Substitutions in a nanobody against a Micrococcales alpha/beta hydrolase

The starting design was a 123-residue nanobody that sat across loops and helices of its target, an alpha/beta hydrolase from Micrococcales. All structures and outcomes here were computed, and none came from an assay.

Target sequence: MLPTASSEAPMHVVVVPGINGSDADHWQSHWERSSTDWKRIAPASWDQPEVDDWVAALDAAVGDTKPVLVTHSLGCLVAAQWSLANAGRVAGLFLVAVPDPFGPNYPESGPRFGDDLYGRIPIPTVLATSRNDPYCTPERSREFADTWGASQIDIGPRGHINSASGLADWQEGRNLLTAFAAGLSVQG

Starting nanobody, numbered sequentially rather than by an antibody scheme: QVQLVETGGGLVQAGGSLRLSCVASGGISSIAALGWFRQAPGKERDFVAGIYLQYGSIYYQDSVKGRFTISRDNAKNTVYLQMNSLKPEDTAVYYCKATMPIPGGPFGGYIVWGRGTLVTVSS

The two are predicted to dock like this:
């Protein structure tokens, strides 16, 4: 809508990091600092995550804002679980680098998930994956995408898509989020 | 029901080698993924090396890359961890972990741990 002074309301975002949180060099942190109406979940513990705690932290951060969830690693699983029960309260899921909770290297401090992750998420969902992610094979990522009804996007060999991946503000990923968010406005 | 038994631990001098075995009594064909973890005294259990048995993908912790090799022998229902160039920092109880799938999708399943085998690397 070109004629309006504001063609759209600001997009609300809830940032959902993985285990140990996202440090200052993480792309989530870069995006958060350069944005307005972004909020990060505040669980009781970053290094000893409990599903109920993180789900409650996500629920509190979402409030009534109907945000896009921008998630990484463990945060993908938490957001998927919460959204299967709360789909009407979010606009879309932007999931990055889902870890396989049954993979051989899933950390012992990582919480266990079960049938609560099974099902189609009835809102627009993108799963961005790295071809060489040590925590999830391309085959397992496809299974998660199929299970959730997510559109899978391969972003190349970017490791776990974290601070060690050397992405800084990850402009390519930000462009993906922008395109995804534009699609949500049209589906309105 | 799969049970996992680790063997091959022991005392070795720095620079030496050991081969750990994880024998799956219920058969290896039912296992989706198998990982080696280690726990040093007073520390959390840390990932060492792992294999997706269905897909063949192998992963190593950075500190063991080039020194440790994971392999398998399907006929013996065994996954091995060959540990070369051992350092005192490798001293730990080594555990194998199996991910057991169940019908119902990619999230249905359970974890089986072995009892562990002690590796002591002396300087």
């Amino acid at each position: 809508m070109l004629p309006t002074a504001s063609s759209e309301a600001p997009m609300h975002v809830v940032v959902v990091p993985g285990i140990n949180g996202s440090d200052a060099d993480h792309w989530q942190s870069h995006w958060e600092r350069s944005s307005t109406d972004w909020k990060r979940i505040a669980p009781a513990s970053w290094d000893q995550p409990e599903v109920d705690d993180w789900v409650a932290a996500l629920d509190a951060a979402v409030g009534d804002t109907k945000p896009v969830l921008v998630t990484h690693s463990l945060g993908c699983l938490v957001a998927a679980q919460w959204s299967l029960a709360n789909a009407g309260r979010v606009a879309g899921l932007f999931l990055v680098a889902v870890p396989d909770p049954f993979g051989p290297n899933y950390p012992e401090s990582g919480p266990r998930f079960g049938d609560d992750l099974y099902g189609r998420i009835p809102i627009p969902t993108v799963l961005a994956t790295s071809r060489n992610d040590p925590y999830c094979t391309p085959e397992r990522s496809r299974e998660f995408a199929d299970t959730w009804g997510a559109s899978q996007i391969d972003i190349g060999p970017r490791g776990h898509i974290n601070s060690a991946s050397g992405l800084a503000d990850w402009q390519e990923g930000r462009n993906l989020l922008t395109a995804f968010a534009a699609g949500l406005s049209v589906q309105g | 029901q799969v049970q996992l038994v680790e063997t091959g631990g022991g005392l070795v001098q720095a620079g030496g080698s050991l081969r750990l075995s994880c024998v799956a009594s219920g058969g290896i064909s039912s296992i989706a993924a198998l990982g080696w973890f280690r726990q040093a005294p007073g520390k959390e259990r840390d990932f060492v090396a792992g294999i997706y048995l269905q897909y063949g993908s192998i992963y190593y912790q950075d500190s063991v890359k080039g020194r440790f090799t994971i392999s398998r022998d399907n006929a013996k229902n065994t996954v091995y961890l060959q540990m070369n160039s051992l350092k005192p920092e490798d001293t730990a109880v080594y555990y194998c972990k199996a991910t057991m799938p169940i019908p119902g999708g990619p999230f249905g399943g359970y974890i089986v741990w072995g009892r562990g085998t002690l590796v002591t690397v002396s300087s």

Binder A33, F47 and Y52 gathered around target P104, and Y52 also hydrogen-bonded to target D100. In CDR3, binder T99 held target F102, P106 lay against target E143, F144 and T147, and F107 reached target L117, F144 and W148. Framework R45 formed a salt bridge with target E108.

The first trial, Y55D in CDR2, was inferior to the start by the score. The tyrosine had rested on target E139 and R140 and hydrogen-bonded to E143, whereas the aspartate variant could not be placed reliably. A short, negative side chain probably suited those glutamates poorly.

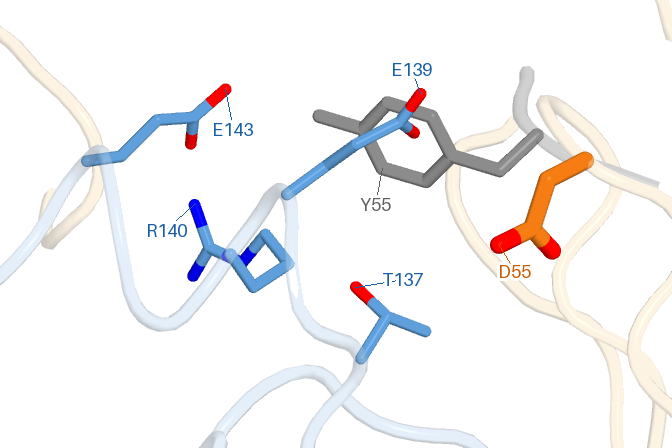
Y55D beside target E139, R140 and E143, with the old side chain gray, the new one orange and target residues blue. The close-ups each come from a single predicted structure, whose polar contacts are dashed; some don't hold up in repeat predictions, and the text doesn't count them.

With S57T+Y59G+G104S, the modelled interface deteriorated. Binder S57 and G104 had only grazed target T137 and Y118 respectively, while Y59 had leaned on target P134. Losing that ring was a plausible cost, but the pose was uncertain and the substitutions were not separated.

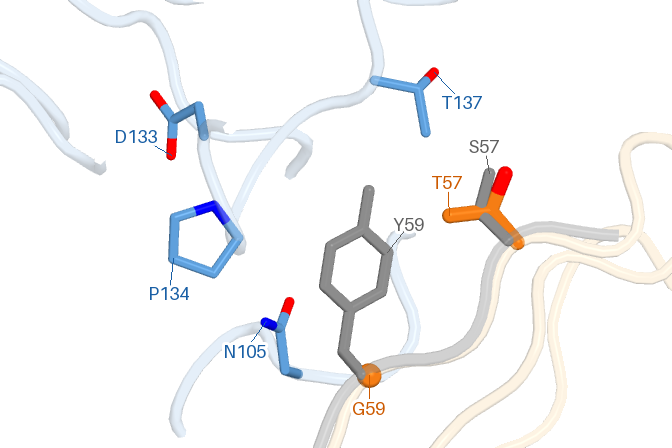
Y59G and S57T near target N105, P134 and T137.

T99V+G104R+P106L, all in CDR3, was predicted to impair binding. Valine lacked the hydroxyl with which binder T99 could bond to the backbone of target F102, and the other changes added bulk near target Y118 and F144. Without a dependable pose, none could be singled out.

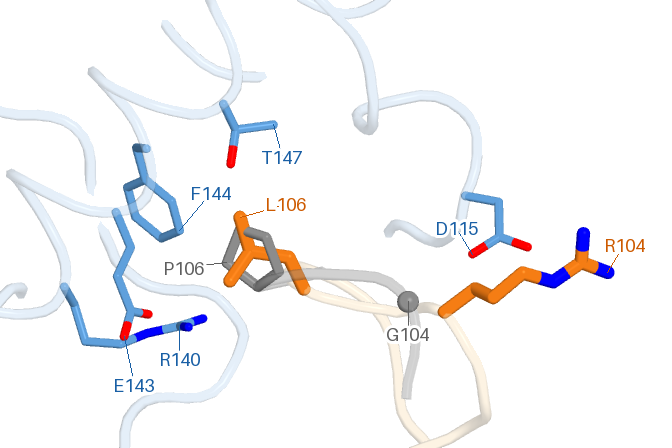
P106L and G104R with target D115, R140, E143, F144 and T147.

Y110F in CDR3 was predicted to be neutral, and the start remained the current lead. Either ring only brushed target F102, so the hydroxyl apparently contributed little.

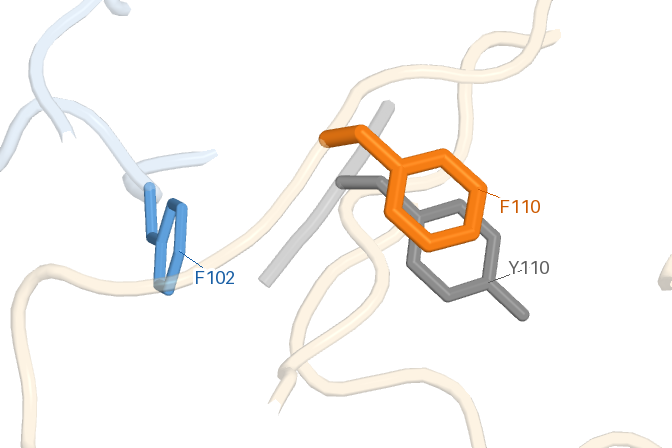
Y110F next to target F102.

G104R+P106R+I111T left the score about the same. It put arginines into CDR3 near target Y118 and E143, and shortened binder I111, which had rested on target R112. The resulting pose was unreliable, so the contacts could not explain the tie.

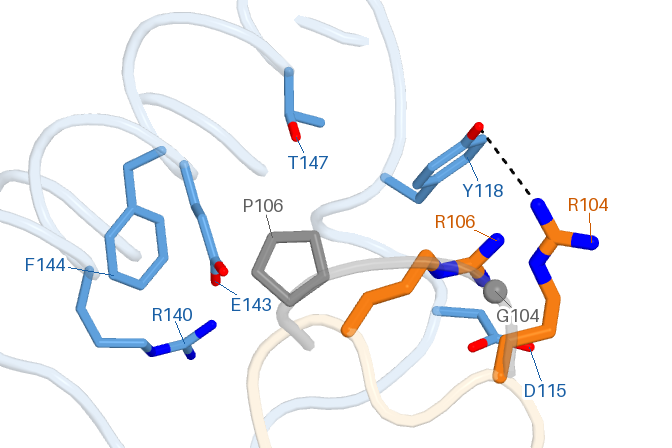
P106R and G104R among target D115, Y118, R140, E143 and F144.

I111D was predicted to be beneficial and became the current lead. Where isoleucine had merely lain against target R112, aspartate formed a salt bridge, suggesting that this arginine was better met with an opposite charge. Binder A32 and P101 also gained packing on target F102.

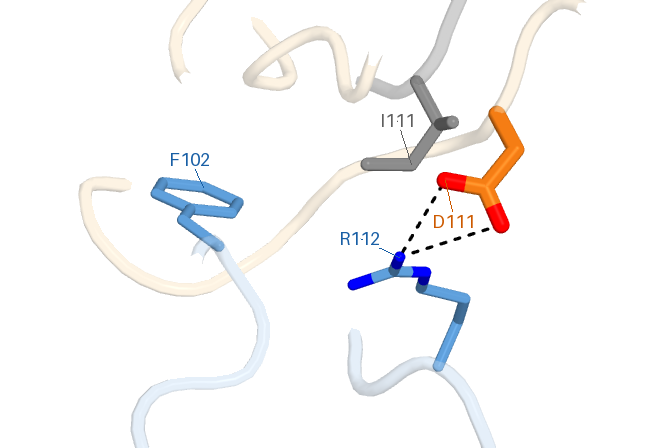
I111D with target F102 and R112.

The modelled interaction got much weaker with Y52W+M100L+F107M. In the current lead, binder Y52 hydrogen-bonded to target D100 and R140 and lay against G103, P104 and T137. Binder F107 nestled among target L117, Y118, F144 and T147, while M100 had no consistent partner. Two well-connected rings changed at once and no clear pose emerged, leaving the cause unresolved.

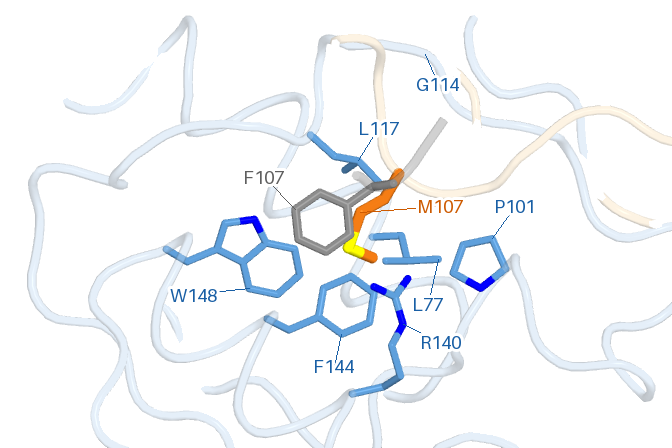
F107M, with the variant laid onto the earlier pose, near target L77, L117, F144 and W148.

Y52L alone was predicted to be strongly deleterious. The variant had no trustworthy pose, but leucine could supply neither the tyrosine's flat ring against target G103 and P104 nor its hydrogen bonds. Hydrophobic character alone seemed insufficient at this CDR2 position.

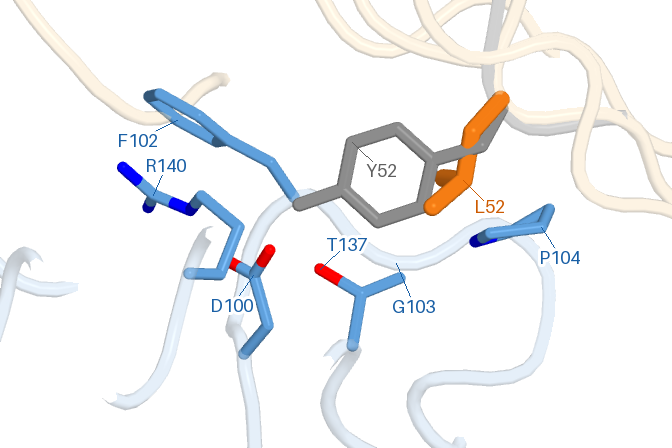
Y52L, laid onto the earlier pose, with target D100, G103, P104, T137 and R140.

A32Q+P106Y+G108R was far inferior by the score. Binder A32 had sat on target F102, P106 now lay on target Y118, and G108 had skimmed target F102, F113 and G114. Each replacement was much larger, so crowding was possible, though the uncertain pose could not confirm it.

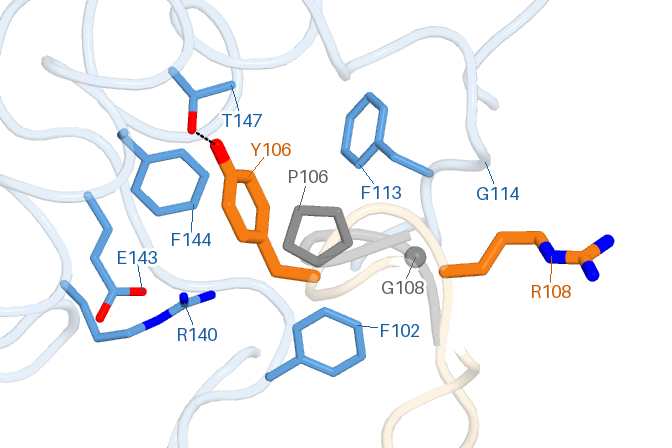
P106Y and G108R near target F102, F113, G114, R140 and F144.

Under K97D, the modelled interface deteriorated sharply. Binder K97, at the base of CDR3, had been close to the like-charged target R112, so reversing its charge might have looked helpful. The contacts did not explain the loss, and the variant could not be positioned with confidence. Perhaps the lysine supported the loop, or another acid near binder D111 was unfavorable.

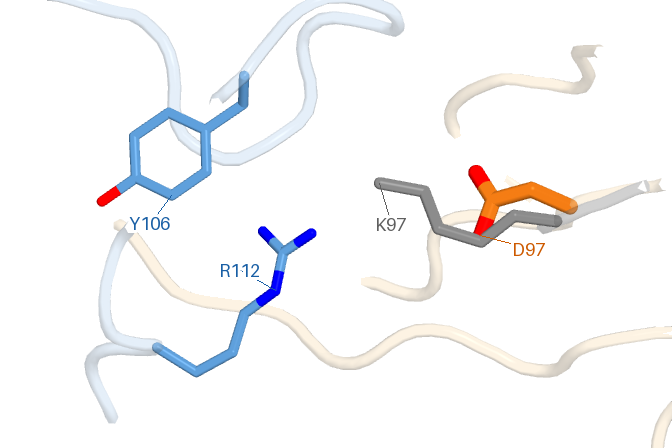
K97D, laid onto the earlier pose, beside target Y106 and R112.

Y52D was predicted to impair binding severely, again without a settled pose. Aspartate removed the ring and would have brought a negative charge toward target D100, the tyrosine's hydrogen-bond partner. Taken with the leucine result, this suggested a need for tyrosine's combination of shape and hydroxyl.

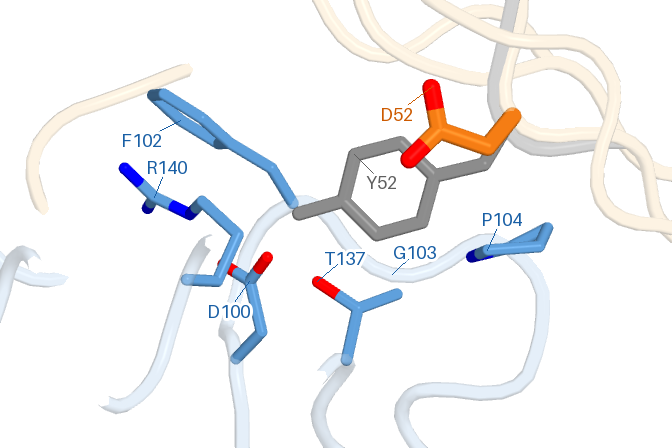
Y52D, laid onto the earlier pose, with target D100, P104, T137 and R140.

L34F in CDR1 made the modelled interaction far weaker. The leucine had hardly touched target P104, so lost contacts offered little explanation, and the new pose was doubtful. The larger ring may have disturbed the nanobody's own packing.

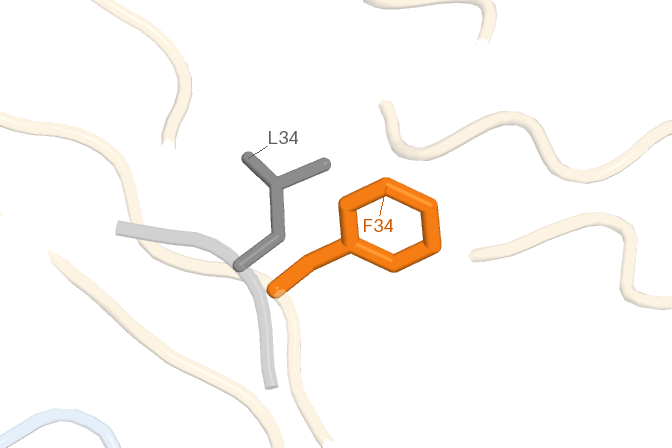
L34F, with no target residue close enough to be drawn.

With P106I, the modelled interface improved greatly, and this variant became the current lead. The proline had rested on target Y118, whereas isoleucine lay against target E143, F144 and T147, with backbone hydrogen bonds to D116 and R140. Binder F107 gave up target L117, Y118 and T147 and reached L77, while binder I102 met target G114 and Y59 met N105.

Replacing proline freed a backbone NH and supplied a branched hydrophobic side chain, which together may have seated the loop better. Leucine, arginine and tyrosine had appeared here only alongside other substitutions, so they offered no clean comparison.

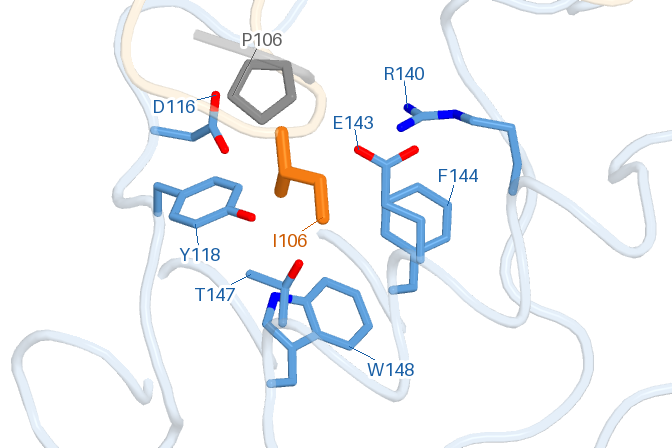
P106I among target D116, Y118, R140, E143, F144 and T147.

I106R+G108S+G109P was inferior to the current lead by the score. Arginine lost the isoleucine's packing and backbone bonds, only grazing target F102 and D115. Serine hydrogen-bonded to target D115, where glycine had bonded to D116. Proline packed on target F102 but lost the backbone pairing of binder G109 with target F113. Binder Y55 and Y59 gained contacts while Y52 lost some. The new contacts apparently did not make up for the displaced CDR3, though no single substitution could be blamed.

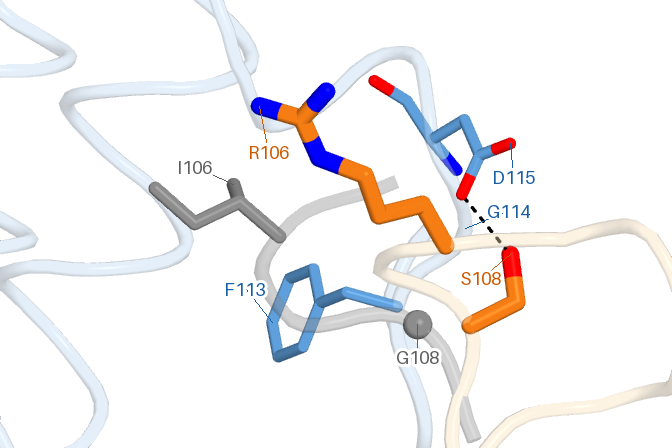
I106R and G108S, with the old binder laid onto the new pose, near target F113, G114 and D115.

A33S+Y55L+G104S was predicted to improve binding and was kept. Binder S33 retained the alanine's contact with target P104 and added a hydrogen bond to the backbone of target F102. Binder L55 stayed on target E139 but no longer reached R140, and S104 only skimmed target D115, D116 and Y118. Binder Y52 also let go of target R140, while Y59 traded target N105 for P134.

The serine's new bond was a plausible source of the gain, but it was not tested alone. Leucine at binder position 55, unlike the earlier aspartate, brought no charge to the target's glutamates.

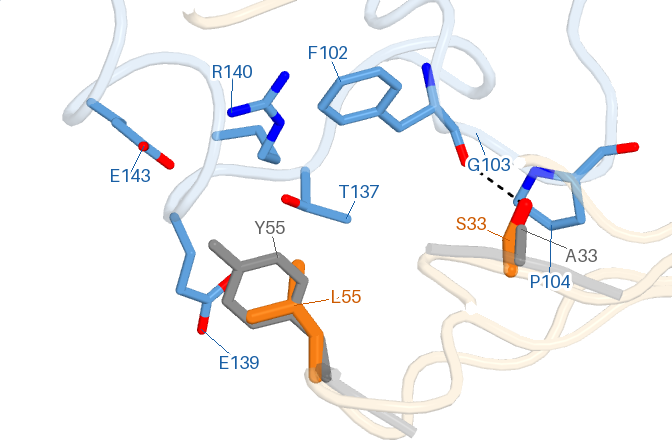
A33S and Y55L with target F102, P104, E139, R140 and E143.

That variant, carrying A33S+Y55L+G104S+P106I+I111D, was the best overall. It was far superior to the start by the score, and its interface was predicted with confidence.

Final sequence: QVQLVETGGGLVQAGGSLRLSCVASGGISSIASLGWFRQAPGKERDFVAGIYLQLGSIYYQDSVKGRFTISRDNAKNTVYLQMNSLKPEDTAVYYCKATMPIPSGIFGGYDVWGRGTLVTVSS

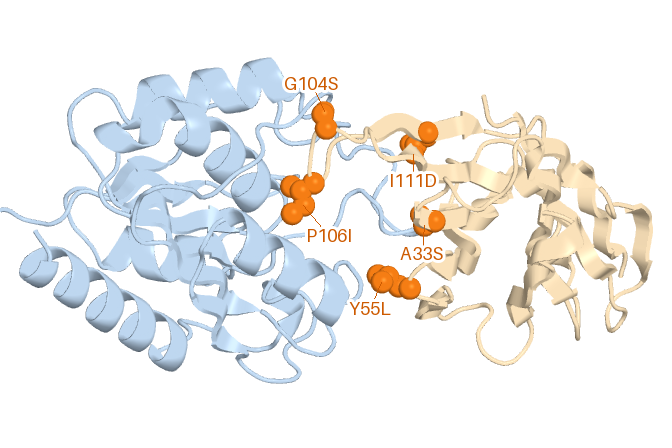
The whole final complex, with the target pale blue, the binder pale orange and side chains that differ from the start as orange spheres.

For this target, the predictions favored a tyrosine at binder position 52, covering target G103 and P104 and bonding to D100. They also favored isoleucine at binder 106 against target E143, F144 and T147, and aspartate at binder 111 facing target R112. Less directly, they supported a small hydroxyl side chain at binder 33 and an uncharged one at 55. The best model also kept binder F107 among target L77, F144 and W148, glycines at binder 108 and 109 bonding to target D116 and F113, and binder R45 paired with target E108.

The predictions argued against leucine or aspartate at binder 52, aspartate at 55 or 97, and phenylalanine at 34. Combinations that enlarged the glycines at binder 108 and 109 also fared poorly. Charge matching was worth modelling case by case, since near target R112 an acid was favored at binder 111 but strongly disfavored at 97.